The target was a bacterial RidA family protein.

Target sequence: MQQRIPVITPEAPAAIGPYSQAVRTDSFLFTSGIIPIDIQTGGISEGSIEEHAHLVFRYLSAVAEAAGTCLARAVKVTIFLTDIAHFQQVNAVYTQYFNEPYPARTALQVAALPKGAMIEVEAVILL

Starting antibody Fv (heavy chain H:, light chain L:, each numbered sequentially): VH: QVQLQQSGPRLVRPSQTLSLTCAISGDSITRRFAAWSWIRQSPSRGLEWLGRTFYAGEWVNKYAVSVESRITVNPDTSRNQFTLQLNSVTPEDTALYYCARVSATPSKWFVIDYWGQGTLVTVSS VL: QSALTQPASVSGSPGQSITISCTGTSSDVKGIIFVHWYQQHPDKAPKVLLYEGKKRASGVSSRFSGSKSGNTASLTISGLQAEDQADYHCQSLGPGQRLVFGGGTKLTVL

A model of the two together, with the target as the first chain:
């Protein structure tokens, strides 16, 4: 029987609805989309798009570590932006969290993100 | 209280392998969000990070590009220690070597919070 | 060249304020300036002073403060004291969370 095991860590924004921070299977970790929440206030953190991207990737790293893997083992990353003009700034941050061989990647503009966030990122990571 | 205690030879001949050991007390080498690292210091290059190992369900290594063909960092969970192995050394590898714990938590992103006492290694014939 | 540039030396008199800069000079670190600062007295290992540019480590005096502007982080020491004479290192990250250091700054208290 294949298992679906939820992942929980206090080092990333808590799940506040009917979802898990991530779910691991036998081979892959699937993360929820992560937005740059300030864990202490529960609202979007103050800062630039670069600071928000850093925070989101650090949260992704923390979720991966809690699942027994690491961000370097990512195979797919999806970046949602409310303004695609931010992509170059986000990409400059992104290169600090990923290296060769790079995960497959999608980046796209969306009409809105939860809580008015400017960025949301999800990943699929090898276990 | 976390302490990192280094041991190993202080003189190594060119072309040989430099080997150093870092024993950990007051903490576990499998602590989450901790990268067990080696850093060296010389007058000409200052502080230079060499590499790390960390536990994330399995051991994951990362090395500085300048030494990645010659370096290995090995954990030893049974002895709660980790080692540096640097192959094919030259006099340019003469330096003060430190082991260190580096935090990888979101709030302390790659901060070096504990250092060993340092071992001066001379590479000379 | 180091990916982070610091002045080689700075000096000041007791009671004065001094500032040590740390500038990202390569494309790998130019877009992000968060740095950690370390103090190193002679014959001792470095110890963390500030992290994330301005958060003080436990036991660090409020005389030490940090700021950033663009690609430059700054460490400011106010009320300079004799025991502040040391080497100061900035540290950030390059690609793949590889640690990078500045060249170090020797502070002399006159």
């Amino acid at each position: 029987m294949q298992q679906r095991i939820p992942v929980i860590t206090p080092e990333a924004p808590a799940a506040i609805g009917p979802y898990s921070q991530a779910v691991r299977t036998d081979s892959f970790l699937f993360t929820s989309g992560i937005i740059p929440i300030d864990i202490q206030t529960g609202g979007i953190s103050e800062g630039s798009i670069e600071e928000h991207a850093h925070l989101v990737f650090r949260y992704l790293s923390a979720v991966a570590e809690a699942a027994g893997t690491c961000l370097a083992r990512a195979v797919k990353v999806t970046i949602f932006l409310t303004d695609i003009a931010h992509f170059q700034q986000v990409n400059a941050v992104y290169t600090q969290y990923f290296n060769e061989p790079y995960p497959a990647r999608t980046a796209l503009q969306v009409a809105a993100l939860p809580k008015g966030a400017m960025i949301e990122v999800e990943a699929v990571i090898l276990l | 209280q976390v302490q990192l205690q280094q041991s190993g030879p202080r003189l190594v001949r060119p072309s040989q392998t430099l080997s150093l050991t870092c024993a950990i007390s007051g903490d576990s080498i499998t602590r989450r969000f901790a990268a067990w690292s080696w850093i060296r210091q010389s007058p000409s290059r200052g502080l230079e990070w060499l590499g790390r190992t960390f536990y994330a369900g399995e051991w994951v290594n990362k090395y500085a590009v300048s030494v990645e063909s010659r370096i290995t960092v090995n954990p030893d969970t049974s002895r709660n220690q980790f080692t540096l192995q640097l192959n094919s050394v030259t006099p340019e590898d003469t330096a003060l070597y430190y082991c260190a714990r580096v935090s990888a938590t979101p709030s302390k992103w790659f901060v070096i919070d504990y250092w060993g006492q340092g071992t001066l290694v001379t590479v000379s014939s | 060249q180091s990916a982070l540039t610091q002045p080689a030396s700075v000096s000041g008199s007791p009671g004065q304020s001094i500032t040590i800069s740390c500038t990202g000079t390569s494309s790998d670190v130019k877009g992000i300036i968060f740095v950690h600062w370390y103090q190193q007295h002679p014959d001792k290992a470095p110890k963390v002073l500030l992290y994330e540019g301005k958060k003080r480590a436990s036991g660090v005096s409020s005389r030490f403060s940090g700021s950033k502007s663009g690609n430059t982080a700054s460490l400011t020491i106010s009320g300079l004291q004799a025991e502040d004479q040391a080497d100061y290192h900035c540290q950030s990250l390059g690609p793949g969370q590889r640690l990078v250091f500045g060249g170090g700054t020797k502070l002399t208290v006159l």

All structures and binding outcomes were computed predictions, with no experiments behind them.

## Mutant 1: H:F33G

Introduced into the starting sequence, H:F33G produced a large loss in predicted binding. In CDR-H1, H:Phe33 had rested against the target's loop residue Glu11 and helix residues Ala62 and Glu65. With glycine, the complex could not be modelled reliably, probably because no side chain remained to bridge loop and helix.

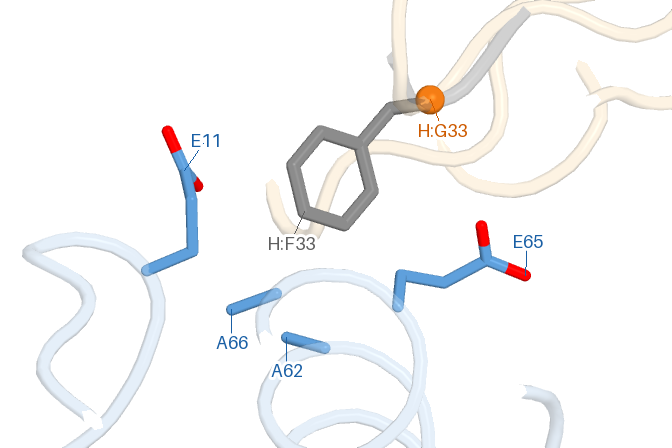
H:F33G overlaid on the parent pose near target Glu11, Ala62, Glu65 and Ala66, with the old residue gray, the new one orange and the target blue. The close-ups each come from a single predicted structure, whose polar contacts are dashed; only those that persist from model to model count as bonds in the text.

## Mutant 2: H:F33Y and H:S107R

Together, H:F33Y and H:S107R gave an improved predicted affinity. H:Tyr33 kept the ring's packing and added hydrogen bonds to target Thr9 and the Ala62 backbone. Neither serine nor arginine at H:107, in CDR-H3, engaged the target consistently, and L:Gln97 lost a hydrogen bond to the backbone of target Gln96. Tyrosine looked the likelier contributor, though this pair alone could not show it. Both mutations entered the parent sequence.

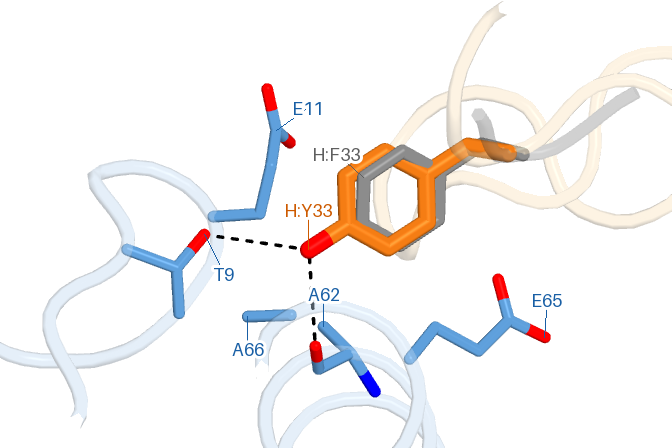
H:F33Y with target Thr9, Glu11, Ala62, Glu65 and Ala66.

## Mutant 3: H:W109F

Modelled binding strength for H:W109F seemed far lower than for the parent sequence. H:Trp109, in CDR-H3, had lain against target Arg58, Ser61 and Tyr97, all helix residues. Phenylalanine yielded no dependable binding geometry, suggesting that a single ring was too small to span them.

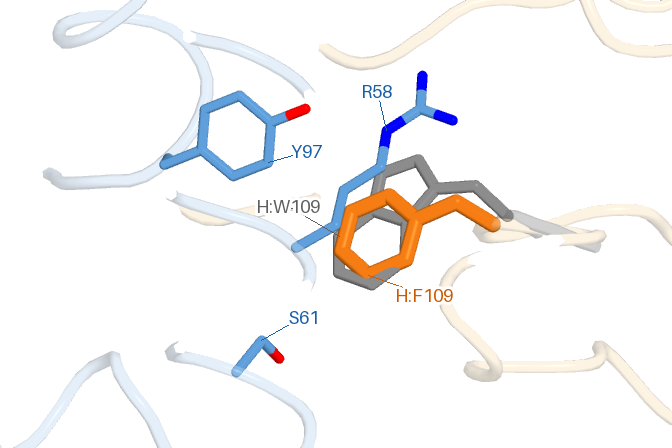
H:W109F with target Arg58, Ser61 and Tyr97.

## Mutant 4: H:T105S

With H:T105S in place, predicted binding was much weaker than for the parent sequence. H:Thr105, in CDR-H3, had only grazed target Glu11, yet removing its methyl group left the binder's placement uncertain. So light a contact did not explain the loss; the branched side chain may have helped shape the loop.

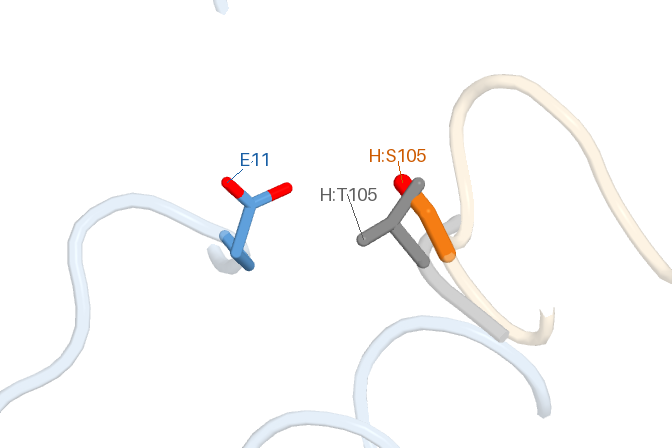
H:T105S with target Glu11.

## Mutant 5: H:Y33F

The reversion H:Y33F pushed computed binding sharply downward. Phenylalanine still covered target Glu11, Ala62 and Glu65, but the hydrogen bonds to Thr9 and the Ala62 backbone disappeared. Packing was also lost between H:Arg32 and target Ala66, and between L:Phe34 and target Arg58. Because H:Arg107 remained, this mutant isolated the value of the tyrosine hydroxyl.

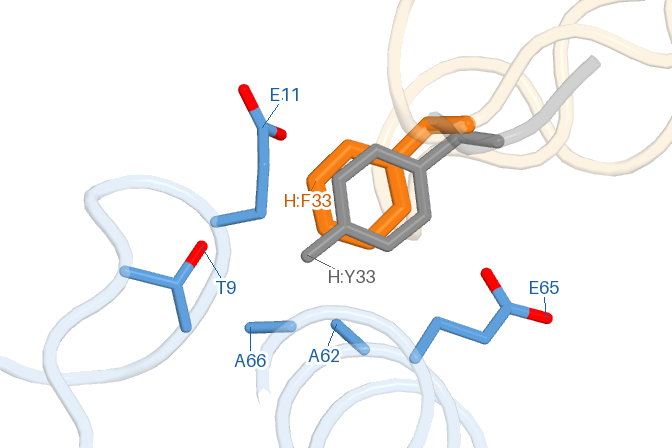
H:Y33F with target Thr9, Glu11, Ala62, Glu65 and Ala66.

## Mutant 6: H:Y33N

Carrying H:Y33N, the binder was severely impaired in predicted binding relative to the parent sequence. No trustworthy complex emerged. Asparagine can form hydrogen bonds, but it presumably lacked both the reach to target Thr9 and the broad face that tyrosine had laid on the helix.

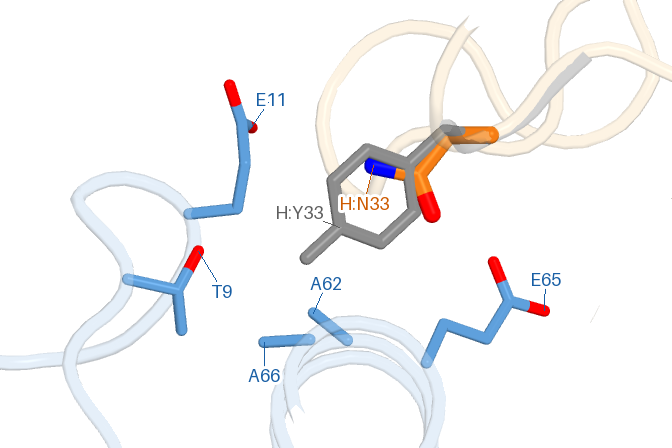
H:Y33N overlaid on the parent pose, with target Thr9, Glu11, Ala62, Glu65 and Ala66.

## Mutant 7: L:E52K

Introduced into the parent sequence, L:E52K produced a large loss in modelled binding. L:Glu52, in CDR-L2, had formed a salt bridge with target Arg58. The lysine mutant could not be placed with confidence, plausibly because an attractive pair had become two neighbouring positive charges.

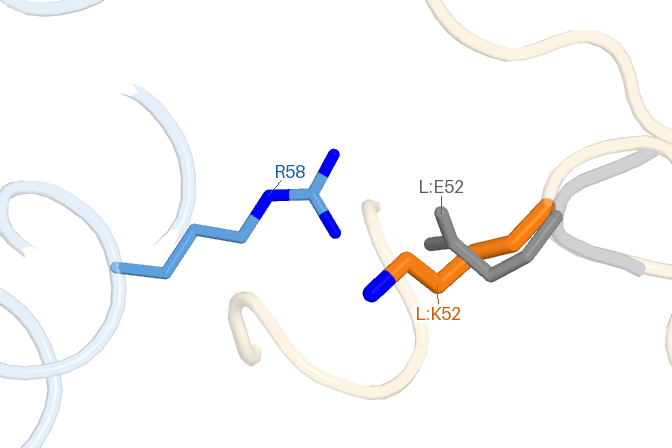
L:E52K overlaid on the parent pose, with target Arg58.

## Mutant 8: H:Y33W

H:Y33W gave a predicted affinity that was badly compromised. Tyrosine's packing and hydrogen bonds gave way to an unreliable model. Tryptophan is aromatic too, but its wider ring probably fitted poorly between the target's loop and helix, and it offered no hydroxyl.

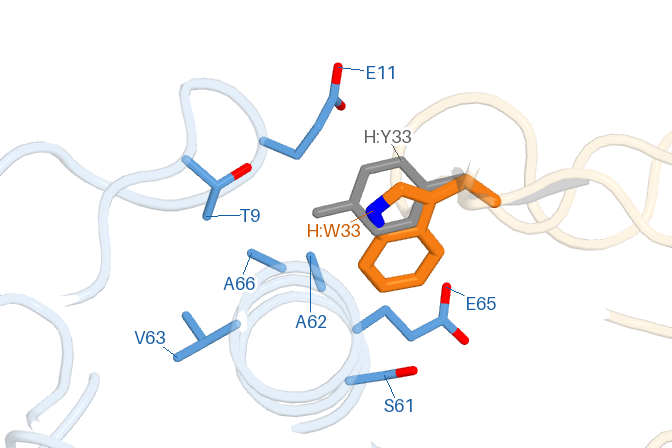
H:Y33W overlaid on the parent pose, with target Thr9, Glu11, Ser61, Ala62, Val63, Glu65 and Ala66.

## Mutant 9: H:W109Y

Computed binding strength for H:W109Y appeared far below that of the parent sequence. Like phenylalanine, tyrosine gave no convincing arrangement against target Arg58, Ser61 and Tyr97. An added hydroxyl apparently could not replace the surface of tryptophan's fused rings.

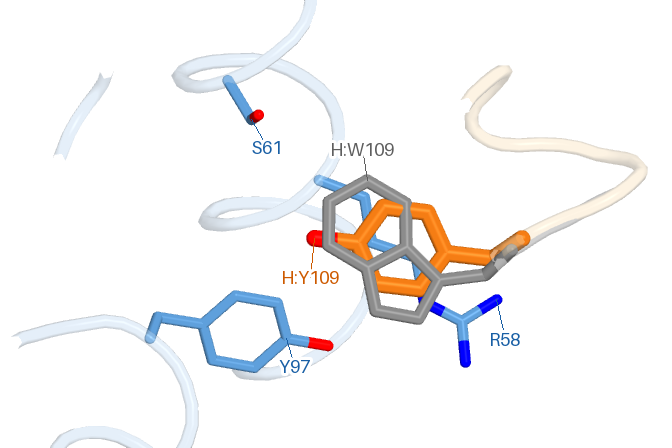
H:W109Y with target Arg58, Ser61 and Tyr97.

## Mutant 10: H:F54H

With H:F54H in place, predicted binding was stronger than for the parent sequence. In CDR-H2, H:Phe54 had simply leaned on target Glu65, whereas histidine formed a hydrogen bond to it. A polar ring likely suited the carboxylate better, even though H:Ala56 lost its packing against target Thr69. The mutation was carried forward.

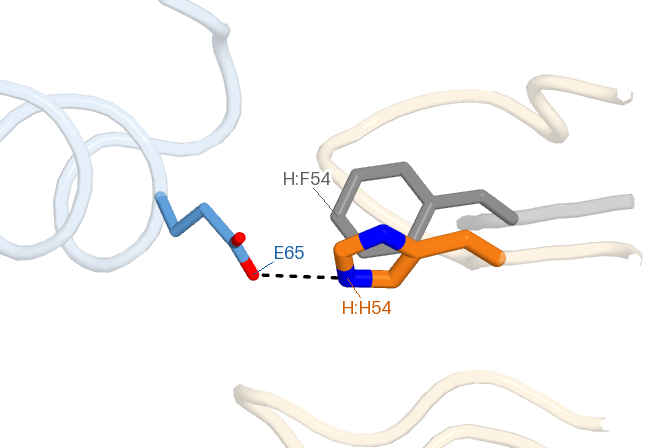
H:F54H with target Glu65.

## Mutant 11: H:Y33G

H:Y33G drove predicted binding steeply downward. In the new parent sequence, H:Tyr33 had made its earlier contacts plus a hydrogen bond from its backbone to target Glu65. Glycine again left no credible complex, suggesting that the backbone alone could not hold this site, even with H:His54 present.

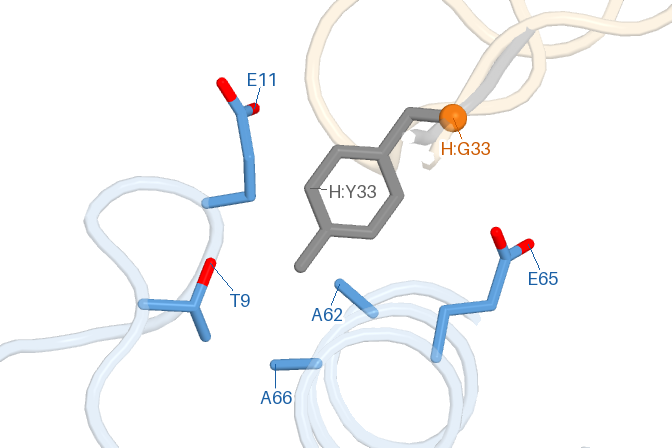
H:Y33G overlaid on the parent pose, with target Thr9, Glu11, Ala62, Glu65 and Ala66.

## Mutant 12: L:G31L

Carrying L:G31L, the binder was essentially unchanged in modelled binding. L:Gly31, in CDR-L1, had made no lasting contact, and leucine only brushed target Gln96. The position seemed too peripheral for extra hydrophobic bulk to help, and glycine was retained.

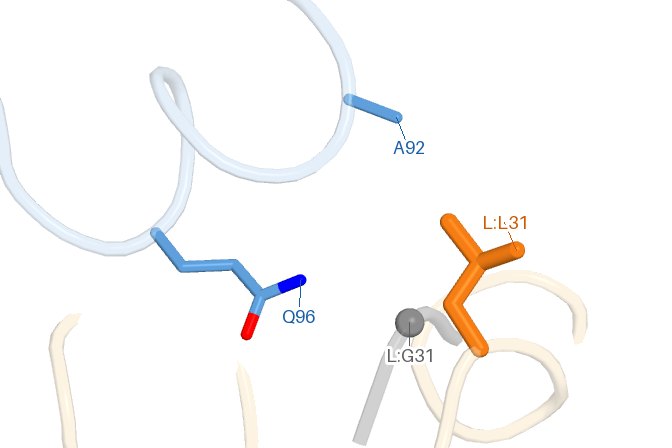
L:G31L with target Ala92 and Gln96.

## Mutant 13: H:Y33H

Introduced into the parent sequence, H:Y33H produced a loss in predicted binding. Histidine still touched target Ala62 and hydrogen-bonded to Glu65, but gave up the packing on Glu11 and Glu65 and the bonds to Thr9 and the Ala62 backbone. H:Arg32 also lost its packing on target Ala66. The smaller polar ring seemed to fill only part of tyrosine's role.

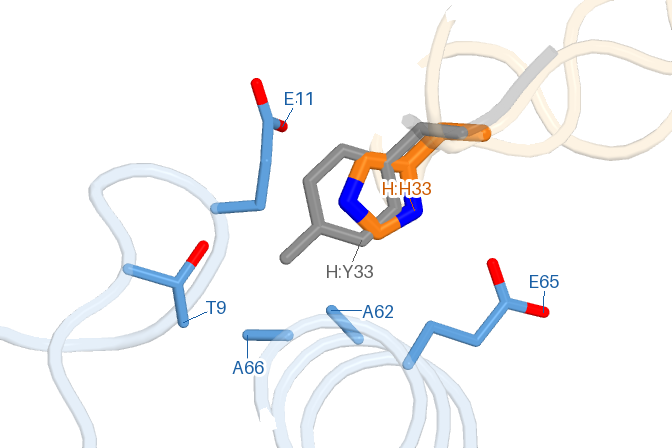
H:Y33H with target Thr9, Glu11, Ala62, Glu65 and Ala66.

## Mutant 14: H:G57S

H:G57S left the computed affinity compromised. H:Gly57, in CDR-H2, had scarcely reached target Gly68, while serine made a main-chain hydrogen bond with it. H:Ala56 also gained packing on target Thr69 and Cys70, and H:Arg32 bonded to the backbone of target Ala66. These gains did not explain the decline; perhaps the turn needed backbone angles that glycine adopts more easily.

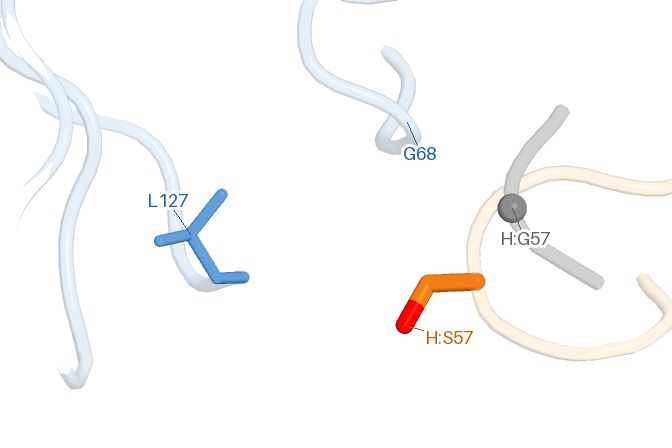
H:G57S with target Gly68 and Leu127.

## Mutant 15: H:E58A

Predicted binding strength for H:E58A seemed level with the parent sequence. H:Glu58, in CDR-H2, had formed a salt bridge with target Arg73 in the starting model, but hardly met it in this parent. Alanine made no stable contact, so the pairing appeared dispensable. Glutamate stayed in the parent sequence.

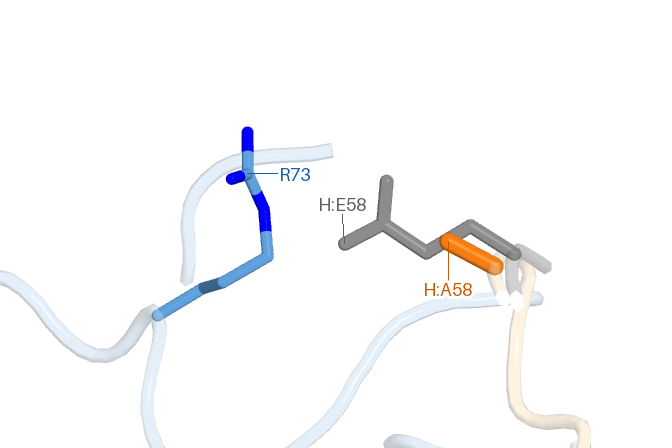
H:E58A with target Arg73.

## Mutant 16: H:A56V

With H:A56V in place, modelled binding was stronger than for the parent sequence. H:Ala56, in CDR-H2, had sat against target Glu65; valine kept that contact and also reached Cys70 in the adjoining target loop. Its branched side chain probably filled a little spare space, and the mutation was kept.

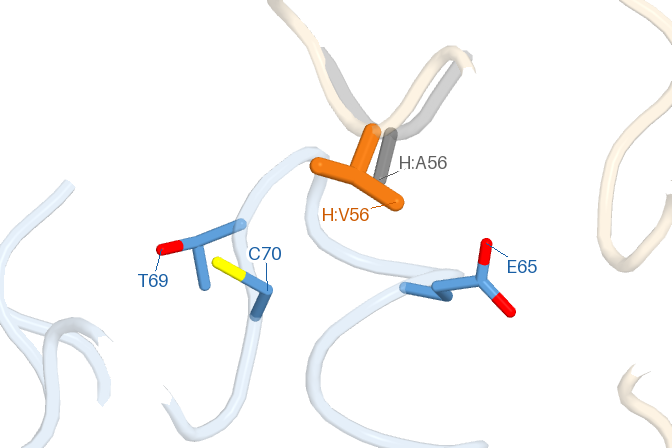
H:A56V with target Glu65, Thr69 and Cys70.

## Best design and predicted preferences

The best design carried H:F33Y, H:F54H, H:A56V and H:S107R. Its predicted binding was far better than that of the start, and its interface was modelled with confidence.

Final sequence: VH: QVQLQQSGPRLVRPSQTLSLTCAISGDSITRRYAAWSWIRQSPSRGLEWLGRTHYVGEWVNKYAVSVESRITVNPDTSRNQFTLQLNSVTPEDTALYYCARVSATPRKWFVIDYWGQGTLVTVSS VL: QSALTQPASVSGSPGQSITISCTGTSSDVKGIIFVHWYQQHPDKAPKVLLYEGKKRASGVSSRFSGSKSGNTASLTISGLQAEDQADYHCQSLGPGQRLVFGGGTKLTVL

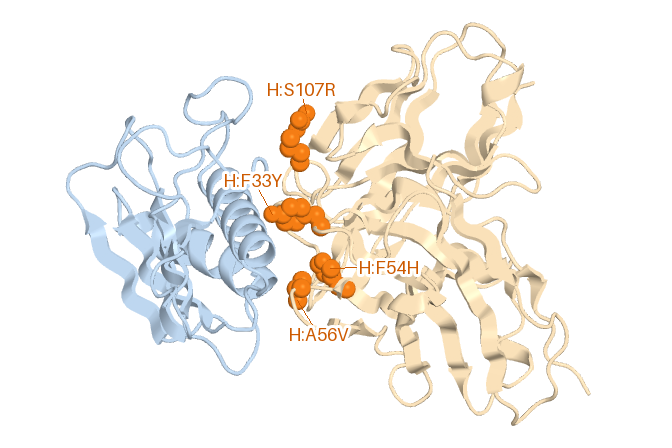
The final complex, with the target pale blue, the binder pale orange and the side chains that differ from the start as orange spheres.

The predictions favored a binder that covered the target's helical surface from Arg58 to Glu65 and reached the neighbouring loops. At H:33 they favored tyrosine, which combined ring packing with hydrogen bonds to target Thr9 and Ala62; every alternative tried fared worse. Around target Arg58, they favored the broad ring of H:Trp109 and the negative charge of L:Glu52. H:Pro106 also packed there but was never varied. Near target Glu65, they preferred a hydrogen-bonding histidine at H:54 and a compact hydrophobic valine at H:56.

The predictions disfavored smaller rings at H:109, charge reversal at L:52, and serine in place of H:Thr105 or H:Gly57, although both had made little contact when tested. Adding leucine at L:31 or removing the charge at H:58 made no appreciable difference to predicted binding.